# Reading a nanobody's interface with TsaE

The surface this nanobody covers on TsaE, a tRNA threonylcarbamoyladenosine biosynthesis protein from Hahellaceae, is mostly helical, with loops along its edges. The structures and outcomes that follow all come from computation, and none has been checked at the bench.

Target: MKVIIDTISALDQFAAVCAAKLQLVMNQTGLVTVYLKGDLGSGKTTFSQHLLKHFGFAGNVKSPTYTLVETYELDTLSVNHFDLYRLDDPEELEYMGIRDYFVVPDQEPAQGLRRALLNVVEWPERGQEVLPSPDISLCFSFDGHRRTVTLDEAADTLTQDIAQTLQENTDVAIQ

Starting nanobody: EVQLVESGGGLVQAGGSLRLSCVASGIDIRNNSMAWYRQPPGNERDWVATIQEDFTVYADSVKGRFTVSRDNAKNTLYLQMNSLEPEDTATYYCWDLTNAIWGQGTLVTVSS

This is the structural model for those sequences.
């Protein structure tokens, strides 16, 4: 399925559906991993901005192209935003201790404060040998001056649920 | 038939308050991910707030002034709007993100 992102409203609604469905996964497992694929300027970072807004982040999201990772602490979750565009050798991820970013808390805190973990990875193909499998992959593309996002409905239950929800939305264009 | 019906909109003075309701028919919205959006005149729909089972999140422009709640016994979603400003003038919509169903909207006009 292909989602057409021709307005800020369409992008925002798409991100809202994603946030709602990703929260369900985090409620069950404590961790969700999202891959953002696509060329420079295809909309990955803009999507990340809207996604984090729907999780309550009020700041600016910039892709951490040079630092590889930026961490955000929100009220109910922690977010690690990766950009692997400049990664020369996947083993660099091992040296930075990447596995620590994908650790699910083993125990619940005594006060019931459980911080779910959202990992958003731009350019995941640069680290494919080291990175864990994602819960969802989004492929951002250009269609003239518009951006599109491709979801593989056959890939997993989460992707199918998002795709079905978007097909029933009259304000979001779907091919 | 499945539908969401918003009500409680109207004309209010700046600094005033309104409570919007969104009543669901033909579906159970208990534990669904629900949202409020608004469409200012001549503009696209803007996100206002989302409520999920464990949390509520608000757009920066309304944080501290608006409160989302729901009454599962009445199958109803609420938006309490306080300290209203002219920039809050819009048609307000509820959205069931779980079932992808929009309401028809209720108009709020805030006069200066």
């Amino acid at each position: 399925m292909k989602v057409i992102i021709d307005t800020i409203s369409a992008l925002d609604q798409f991100a809202a559906v994603c946030a709602a469905k990703l929260q369900l996964v985090m409620n069950q497992t404590g961790l969700v991993t999202v891959y953002l694929k696509g060329d420079l300027g295809s909309g990955k970072t803009t999507f990340s901005q809207h996604l984090l807004k729907h999780f309550g982040f009020a700041g600016n999201v910039k892709s951490p192209t040079y630092t590889l990772v930026e961490t955000y602490e929100l009220d109910t979750l922690s977010v690690n935003h990766f950009d692997l565009y400049r990664l020369d050798d996947p083993e660099e991820l091992e040296y930075m201790g990447i596995r620590d970013y994908f650790v699910v808390p083993d125990q619940e805190p005594a006060q019931g404060l459980r911080r779910a973990l959202l990992n958003v990875v731009e350019w995941p193909e640069r680290g494919q040998e080291v990175l864990p499998s994602p819960d969802i992959s989004l492929c951002f593309s250009f269609d003239g001056h518009r951006r599109t996002v491709t979801l593989d409905e056959a890939a997993d239950t989460l992707t199918q649920d998002i795709a079905q929800t978007l097909q029933e939305n009259t304000d979001v264009a779907i091919q | 038939e499945v539908q969401l019906v918003e009500s409680g909109g109207g004309l209010v003075q700046a600094g005033g308050s309104l409570r919007l309701s969104c009543v669901a028919s033909g579906i159970d919205i208990r534990n669904n991910s629900m949202a409020w959006y608004r469409q200012p005149p001549g503009n696209e729909r803007d996100w206002v707030a989302t409520i999920q089972e464990d949390f509520t999140v608000y757009a920066d422009s309304v944080k501290g002034r608006f409160t989302v709640s729901r009454d599962n016994a009445k199958n109803t979603l609420y938006l309490q709007m306080n300290s209203l400003e002219p920039e809050d003038t819009a048609t307000y919509y509820c959205w069931d993100l779980t079932n992808a169903i929009w309401g028809q909207g209720t108009l709020v006009t805030v006069s200066s």

Numbering runs sequentially along each chain, without an antibody numbering scheme. Every mutation is in the binder, and each variant is built from and compared with the reference, the best design so far.

## D54S and L97F

Problem: The binder's Asp54, in CDR2, grazes target Asn27, while its Leu97, in CDR3, rests against target Ala16, Val17 and Ala20. Are D54S and L97F together harmful or helpful to the complex?

Solution: Very harmful, by prediction. The variant cannot be placed reliably on the target. An aromatic ring may be too bulky for this helix face, but either mutation could be responsible.

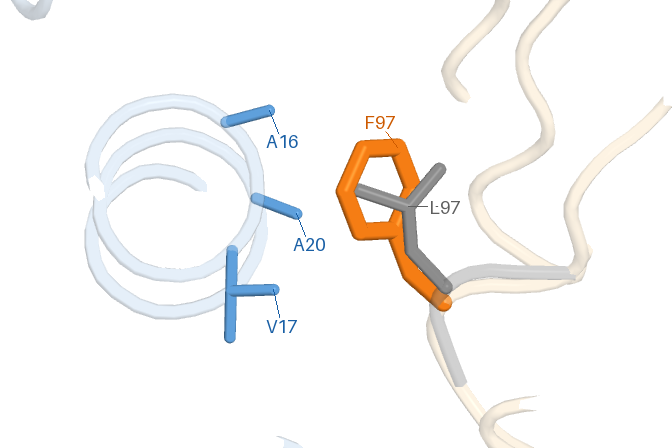
L97F is overlaid on the earlier pose beside target Ala16, Val17 and Ala20, with the old side chain gray, the new one orange and target residues blue. Each close-up shows one of several predicted models, with close polar atoms joined by dashes; some don't hold up in repeat predictions, and the text doesn't count them.

## V57I

Problem: The binder's Val57, in CDR2, lies against target Phe55. What verdict describes the consequence of V57I?

Solution: Decline, in predicted binding. Isoleucine meets target His54 and Gly56 instead, so its extra carbon may prevent it from sitting where valine does.

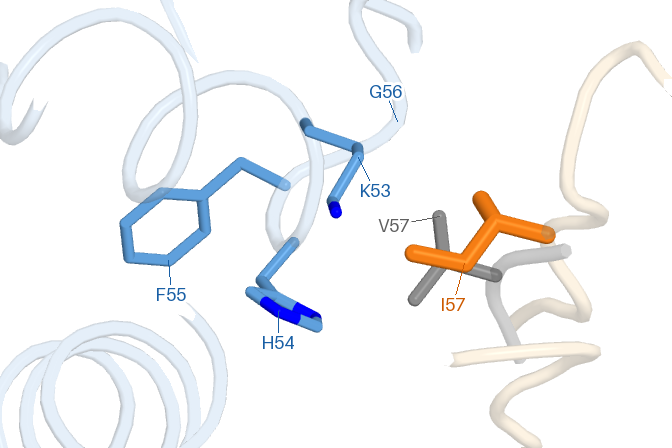
V57I is shown with target Lys53, His54, Phe55 and Gly56.

## L97I

Problem: The binder's Leu97 covers target Ala16, Val17 and Ala20. Is the binder improved by L97I?

Solution: It appears so, with a large predicted gain, and this variant becomes the reference. Isoleucine covers the same residues, but branches nearer the backbone, which may seat the binder better. Binder Ser33 now reaches target Ala20, and binder Thr50 hydrogen-bonds to target His54.

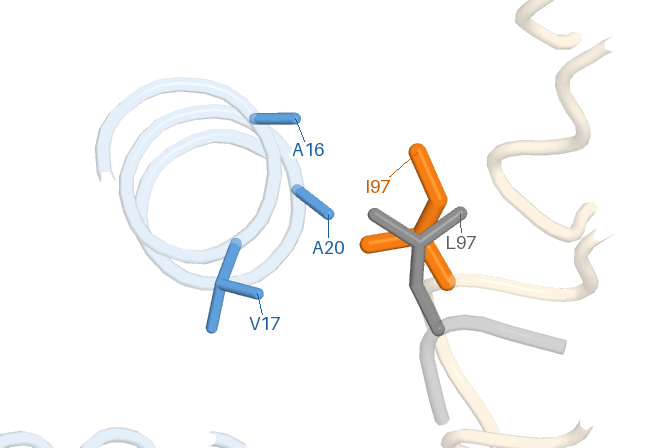
L97I is shown against target Ala16, Val17 and Ala20.

## S33G and I97N

Problem: The binder's Ser33, in CDR1, touches target Ala20, and its Ile97 spans target Ala16, Val17 and Ala20. After S33G and I97N, does binding go down?

Solution: Yes, predicted binding falls steeply. Glycine makes no lasting contact, and asparagine keeps only target Ala16. A polar amide probably suits this nonpolar patch poorly, though the glycine may share the blame.

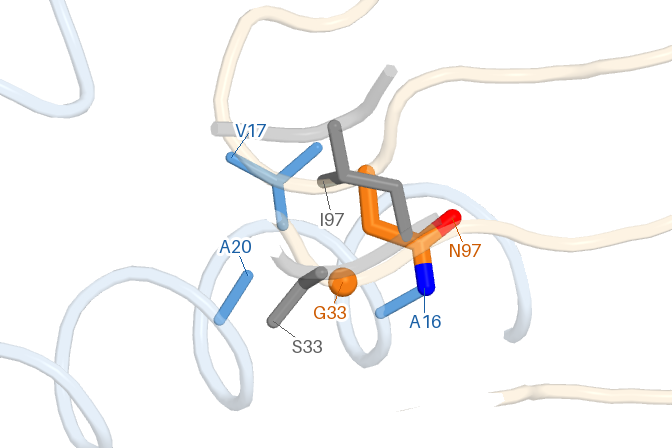
I97N and S33G are shown near target Ala16, Val17 and Ala20.

## I97Y and I101S

Problem: In CDR3, the binder's Ile97 occupies that same patch, and its Ile101 brushes target Asn169. Which binds more strongly, the reference or the variant with I97Y and I101S?

Solution: The reference, by a wide predicted margin. No dependable binding arrangement emerges for the variant. Crowding by a ring at position 97 is again plausible, but again it is not tested alone.

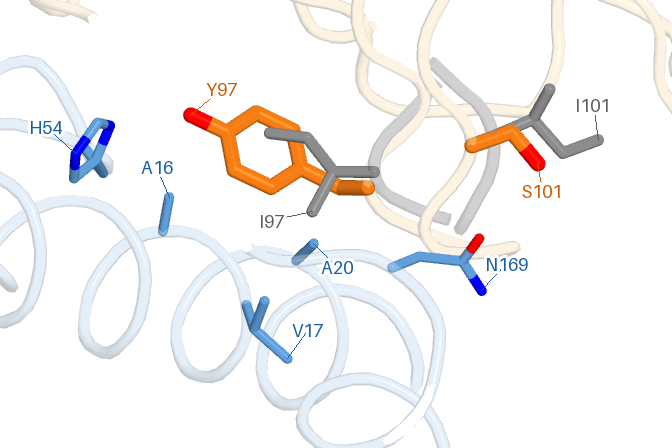
I97Y and I101S are overlaid on the earlier pose with target Ala16, Val17, Ala20, His54 and Asn169.

## F55L

Problem: The binder's Phe55, in CDR2, leans on the target's own Phe55 and Gly56. With F55L, does the binder become less sticky?

Solution: No, it is predicted to become stickier, and the reference now carries L97I and F55L. Leucine keeps contact with target Phe55, while binder Gln52 and Glu53 gain hydrogen bonds to target Gln23 and Asn27, respectively. Shedding the ring may let the loop settle closer.

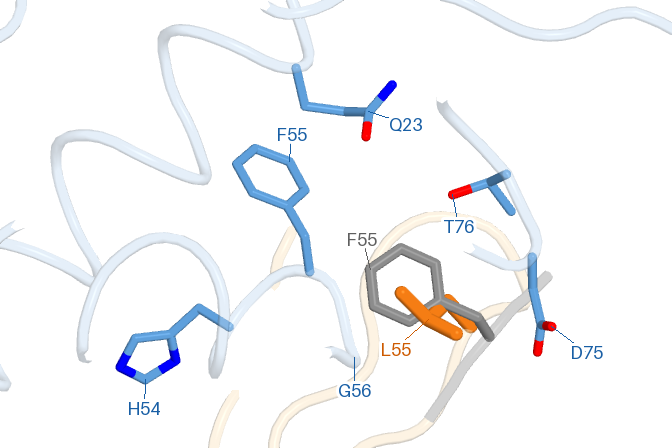
F55L is shown among target Gln23, His54, Phe55, Gly56, Asp75 and Thr76.

## T50Y and W95M

Problem: The binder's Thr50, in CDR2, hydrogen-bonds to target His54, and its Trp95, in CDR3, lies across target Gln13, Ala16 and Val17. Do T50Y and W95M harm or help?

Solution: They are predicted to do great harm, leaving the binder's position uncertain. Tyrosine may be too large to replace threonine's short hydrogen bond, although this pair cannot separate the two effects.

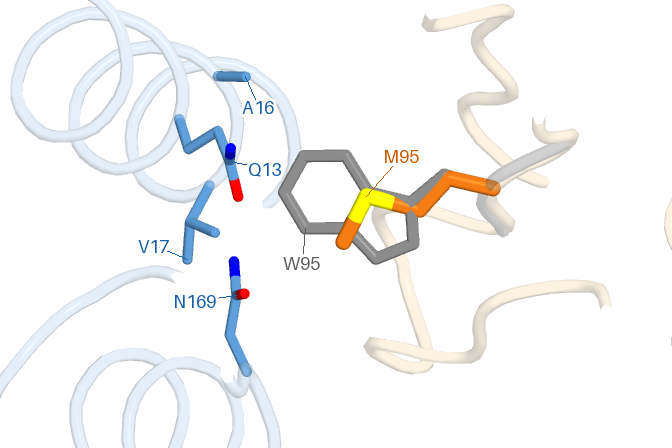
W95M is overlaid on the earlier pose near target Gln13, Ala16, Val17 and Asn169.

## Q52N

Problem: The binder's Gln52, in CDR2, touches and hydrogen-bonds to target Gln23. What does Q52N bring?

Solution: Decline, according to the model. Asparagine, one carbon shorter, only skims target Gln23 and seems unable to reach it properly in this setting. New hydrogen bonds from binder Ala100 and Trp102 to target Asn169 apparently do not compensate.

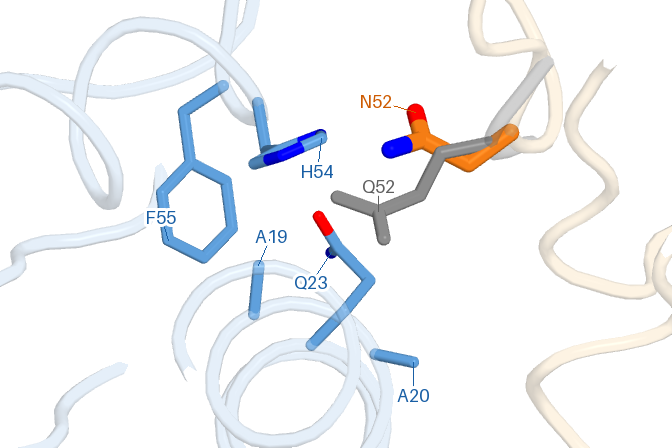
Q52N is shown with target Ala19, Ala20, Gln23, His54 and Phe55.

## S33T and N99S

Problem: The binder's Ser33 sits against target Ala20, and its Asn99, in CDR3, makes glancing contact with target Glu168. Do S33T and N99S improve the binder?

Solution: It appears not; predicted binding worsens greatly. Both new residues keep the old partners, yet the binder shifts and CDR2 loses contacts with target Gln23 and Phe55. The local contacts do not reveal which mutation moves it.

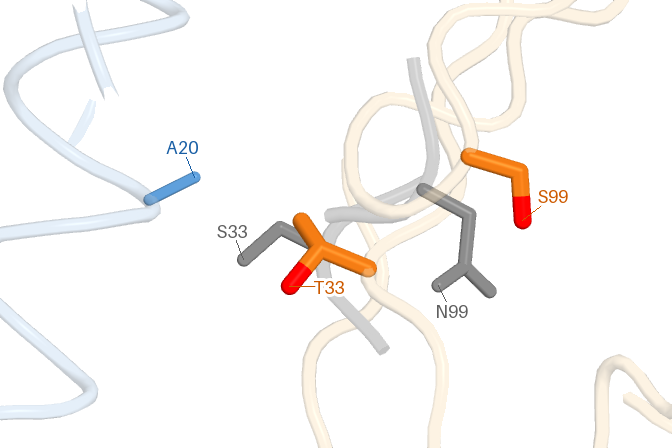
S33T and N99S are shown with target Ala20.

## L55I

Problem: The binder's Leu55 contacts target Phe55. Does L55I lower binding?

Solution: No, predicted binding stays about level, and leucine is kept. Isoleucine touches target Asp75 instead, suggesting that this loop edge accepts either aliphatic shape.

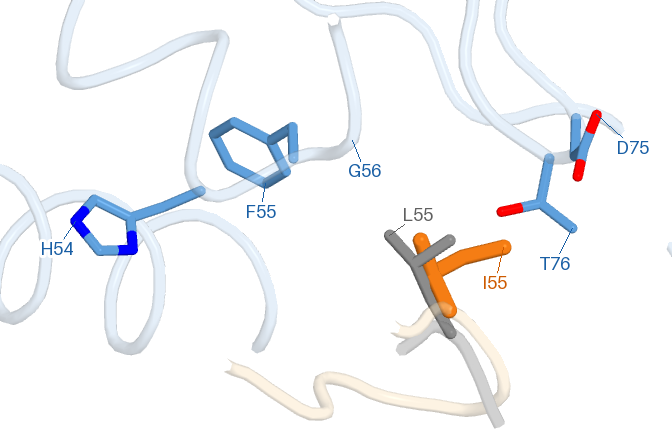
L55I is shown with target His54, Phe55, Gly56, Asp75 and Thr76.

## E53V and W95F

Problem: The binder's Glu53, in CDR2, touches target Gln23 and hydrogen-bonds to target Asn27, while its Trp95 covers target Gln13, Ala16 and Val17. How does the variant with E53V and W95F rank against the reference?

Solution: The reference is predicted to bind far more strongly. Valine holds no lasting contact, phenylalanine merely grazes target Asn169, and binder Gln52 loses its hydrogen bond to target Gln23. Disturbing two regions at once may be too much, but neither mutation can be singled out.

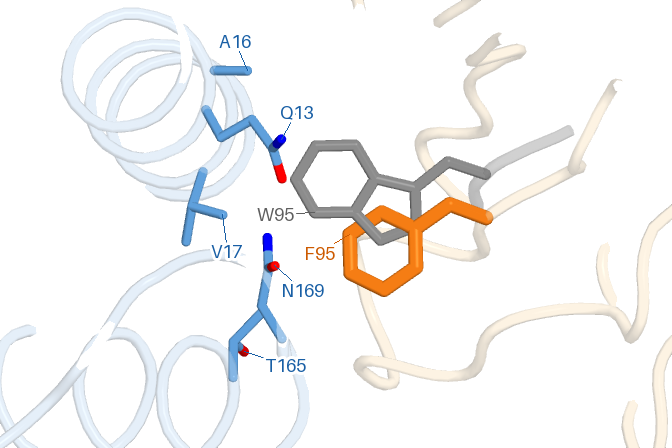
W95F is shown near target Gln13, Ala16, Val17, Thr165 and Asn169.

## I97L

Problem: The binder's Ile97 lies over target Ala16, Val17 and Ala20. Does I97L make the binder less sticky?

Solution: Yes, much less, by prediction. Leucine lets go of target Ala20, as does binder Ser33, and CDR2 loses contacts with target Gln23. Since the two side chains are isomers, shape is the likely explanation.

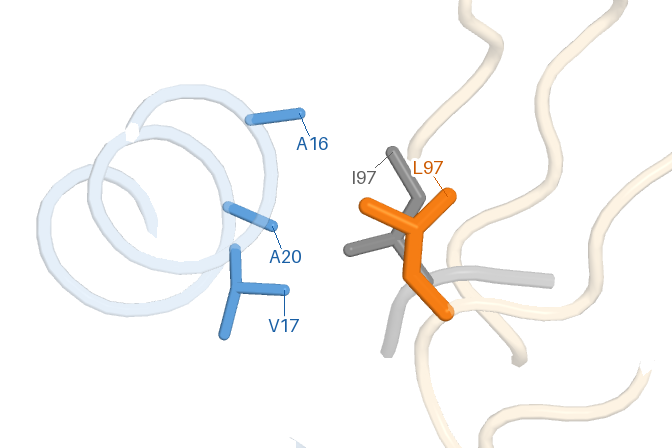
I97L is shown against target Ala16, Val17 and Ala20.

## S33P and Q52N

Problem: The binder's Ser33 contacts target Ala20, and its Gln52 hydrogen-bonds to target Gln23. Are S33P and Q52N together harmful or helpful?

Solution: Helpful, the model predicts, and both join the reference. Proline stays on target Ala20. Asparagine now hydrogen-bonds to target Gln23 and the backbone of target His54, and touches target Phe55, while binder Glu53 gives up its contacts.

Q52N alone was unfavorable, so proline makes the difference, perhaps by stiffening CDR1 and positioning the shorter amide. Proline without Q52N remains untested.

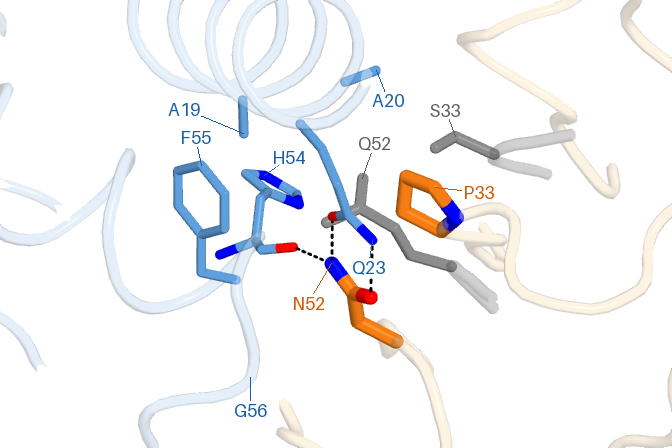
Q52N and S33P are shown with target Ala19, Ala20, Gln23, His54, Phe55 and Gly56.

## W95M

Problem: The binder's Trp95 now touches target Gln13, Ala16, Val17 and Thr170, and hydrogen-bonds to target Asn169. What is the effect of W95M?

Solution: None, or nearly none, on predicted binding, and tryptophan stays. Methionine keeps no stable hold on the target, so the contacts do not explain this tolerance. The result casts suspicion on T50Y in the earlier pair, although the reference has changed since.

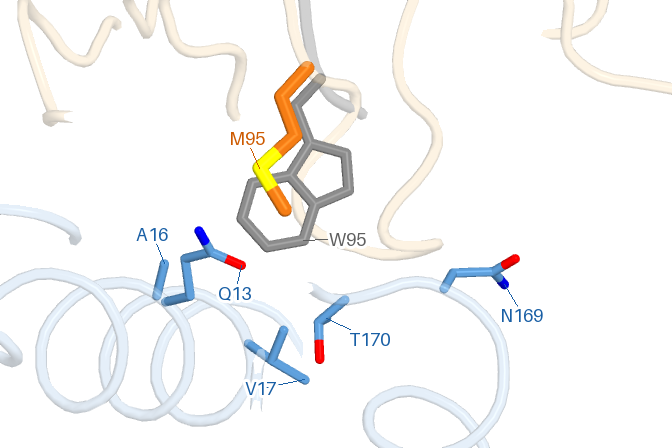
W95M is shown with target Gln13, Ala16, Val17, Asn169 and Thr170.

## I97G

Problem: The binder's Ile97 still rests on target Ala16, Val17 and Ala20. Is I97G an improvement?

Solution: It appears not; predicted binding is far worse. Glycine has only faint contact with the patch, and binder Trp95 loses target Gln13. Removing the side chain probably leaves a gap and loosens CDR3.

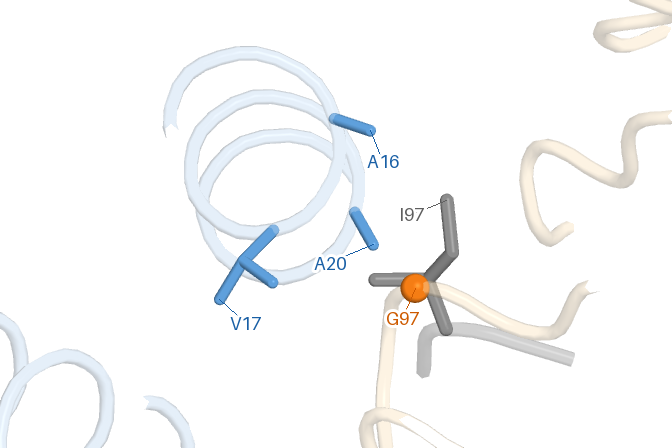
I97G is shown beside target Ala16, Val17 and Ala20.

## I97V

Problem: Valine branches like the binder's Ile97, which contacts target Ala16, Val17 and Ala20, but has one carbon fewer. Does binding go down after I97V?

Solution: Yes, sharply, in the prediction. Valine misses target Val17, and binder Asn52 loses its hydrogen bond to target Gln23. The patch seems to need isoleucine's reach as well as its branching.

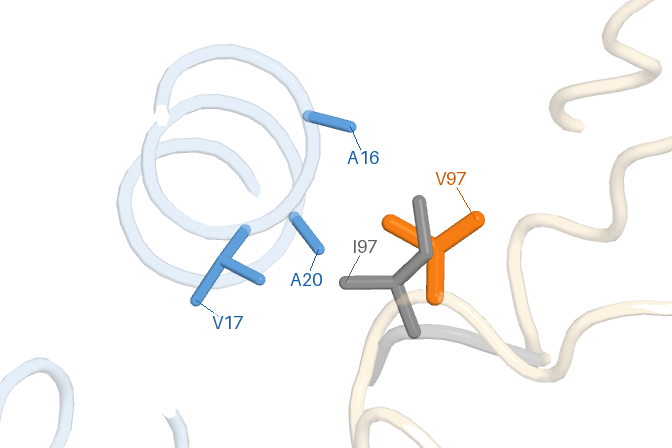
I97V is shown against target Ala16, Val17 and Ala20.

## N31G

Problem: The binder's Asn31, in CDR1, just brushes target Gln23. Which binds more strongly, the N31G variant or the reference?

Solution: Neither; the predictions look equivalent, and asparagine is retained. Glycine's contact is similarly faint, so this side chain probably contributes little.

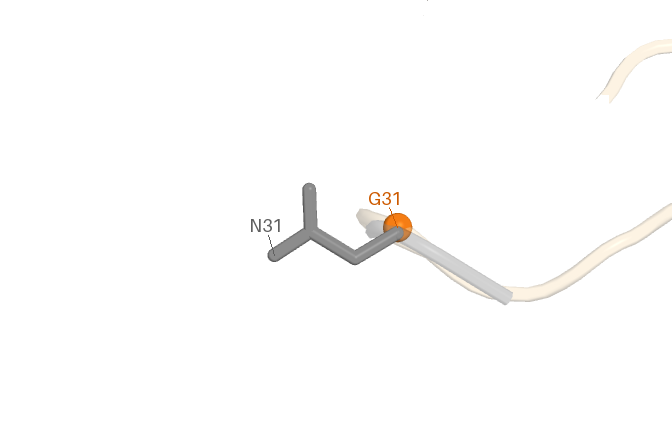
N31G is shown with no target residue near enough to draw.

## What TsaE asks of a binder

The best design carries S33P, Q52N, F55L and L97I. Its interface is modelled with confidence, and its predicted binding is far better than that of the starting nanobody.

Final nanobody: EVQLVESGGGLVQAGGSLRLSCVASGIDIRNNPMAWYRQPPGNERDWVATINEDLTVYADSVKGRFTVSRDNAKNTLYLQMNSLEPEDTATYYCWDITNAIWGQGTLVTVSS

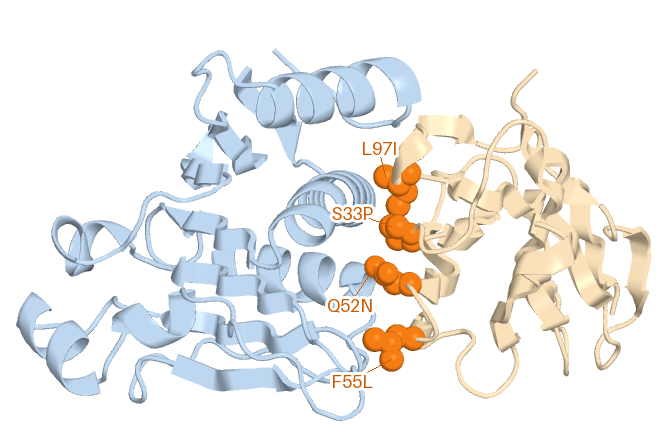
The final complex has the target in pale blue, the binder in pale orange and the changed side chains as orange spheres.

Above all, the predictions favor isoleucine at binder position 97, over the nonpolar patch of target Ala16, Val17 and Ala20. Beside it, they favor binder Pro33 paired with Asn52, whose short amide bridges target Gln23 and His54. Along the target's loops, they prefer leucine or isoleucine to phenylalanine at binder position 55, and valine to isoleucine at 57.

The framework also carries part of the modelled interface, though these residues were never varied. Binder Tyr37, Glu44 and Trp102 hydrogen-bond to target Asp12, Thr7 and Asn169, respectively. Binder Arg45 forms a salt bridge with target Asp171, and binder Trp47 lies against target Lys53 and His54.

Binder position 31 tolerates glycine, and 95 tolerates methionine in the final design. The predictions advise against leucine, valine or glycine at 97, and against Asn52 without Pro33. With less certainty, because they come only in pairs, they also discourage asparagine or aromatic rings at 97, and tyrosine in place of the small hydrogen-bonding Thr50.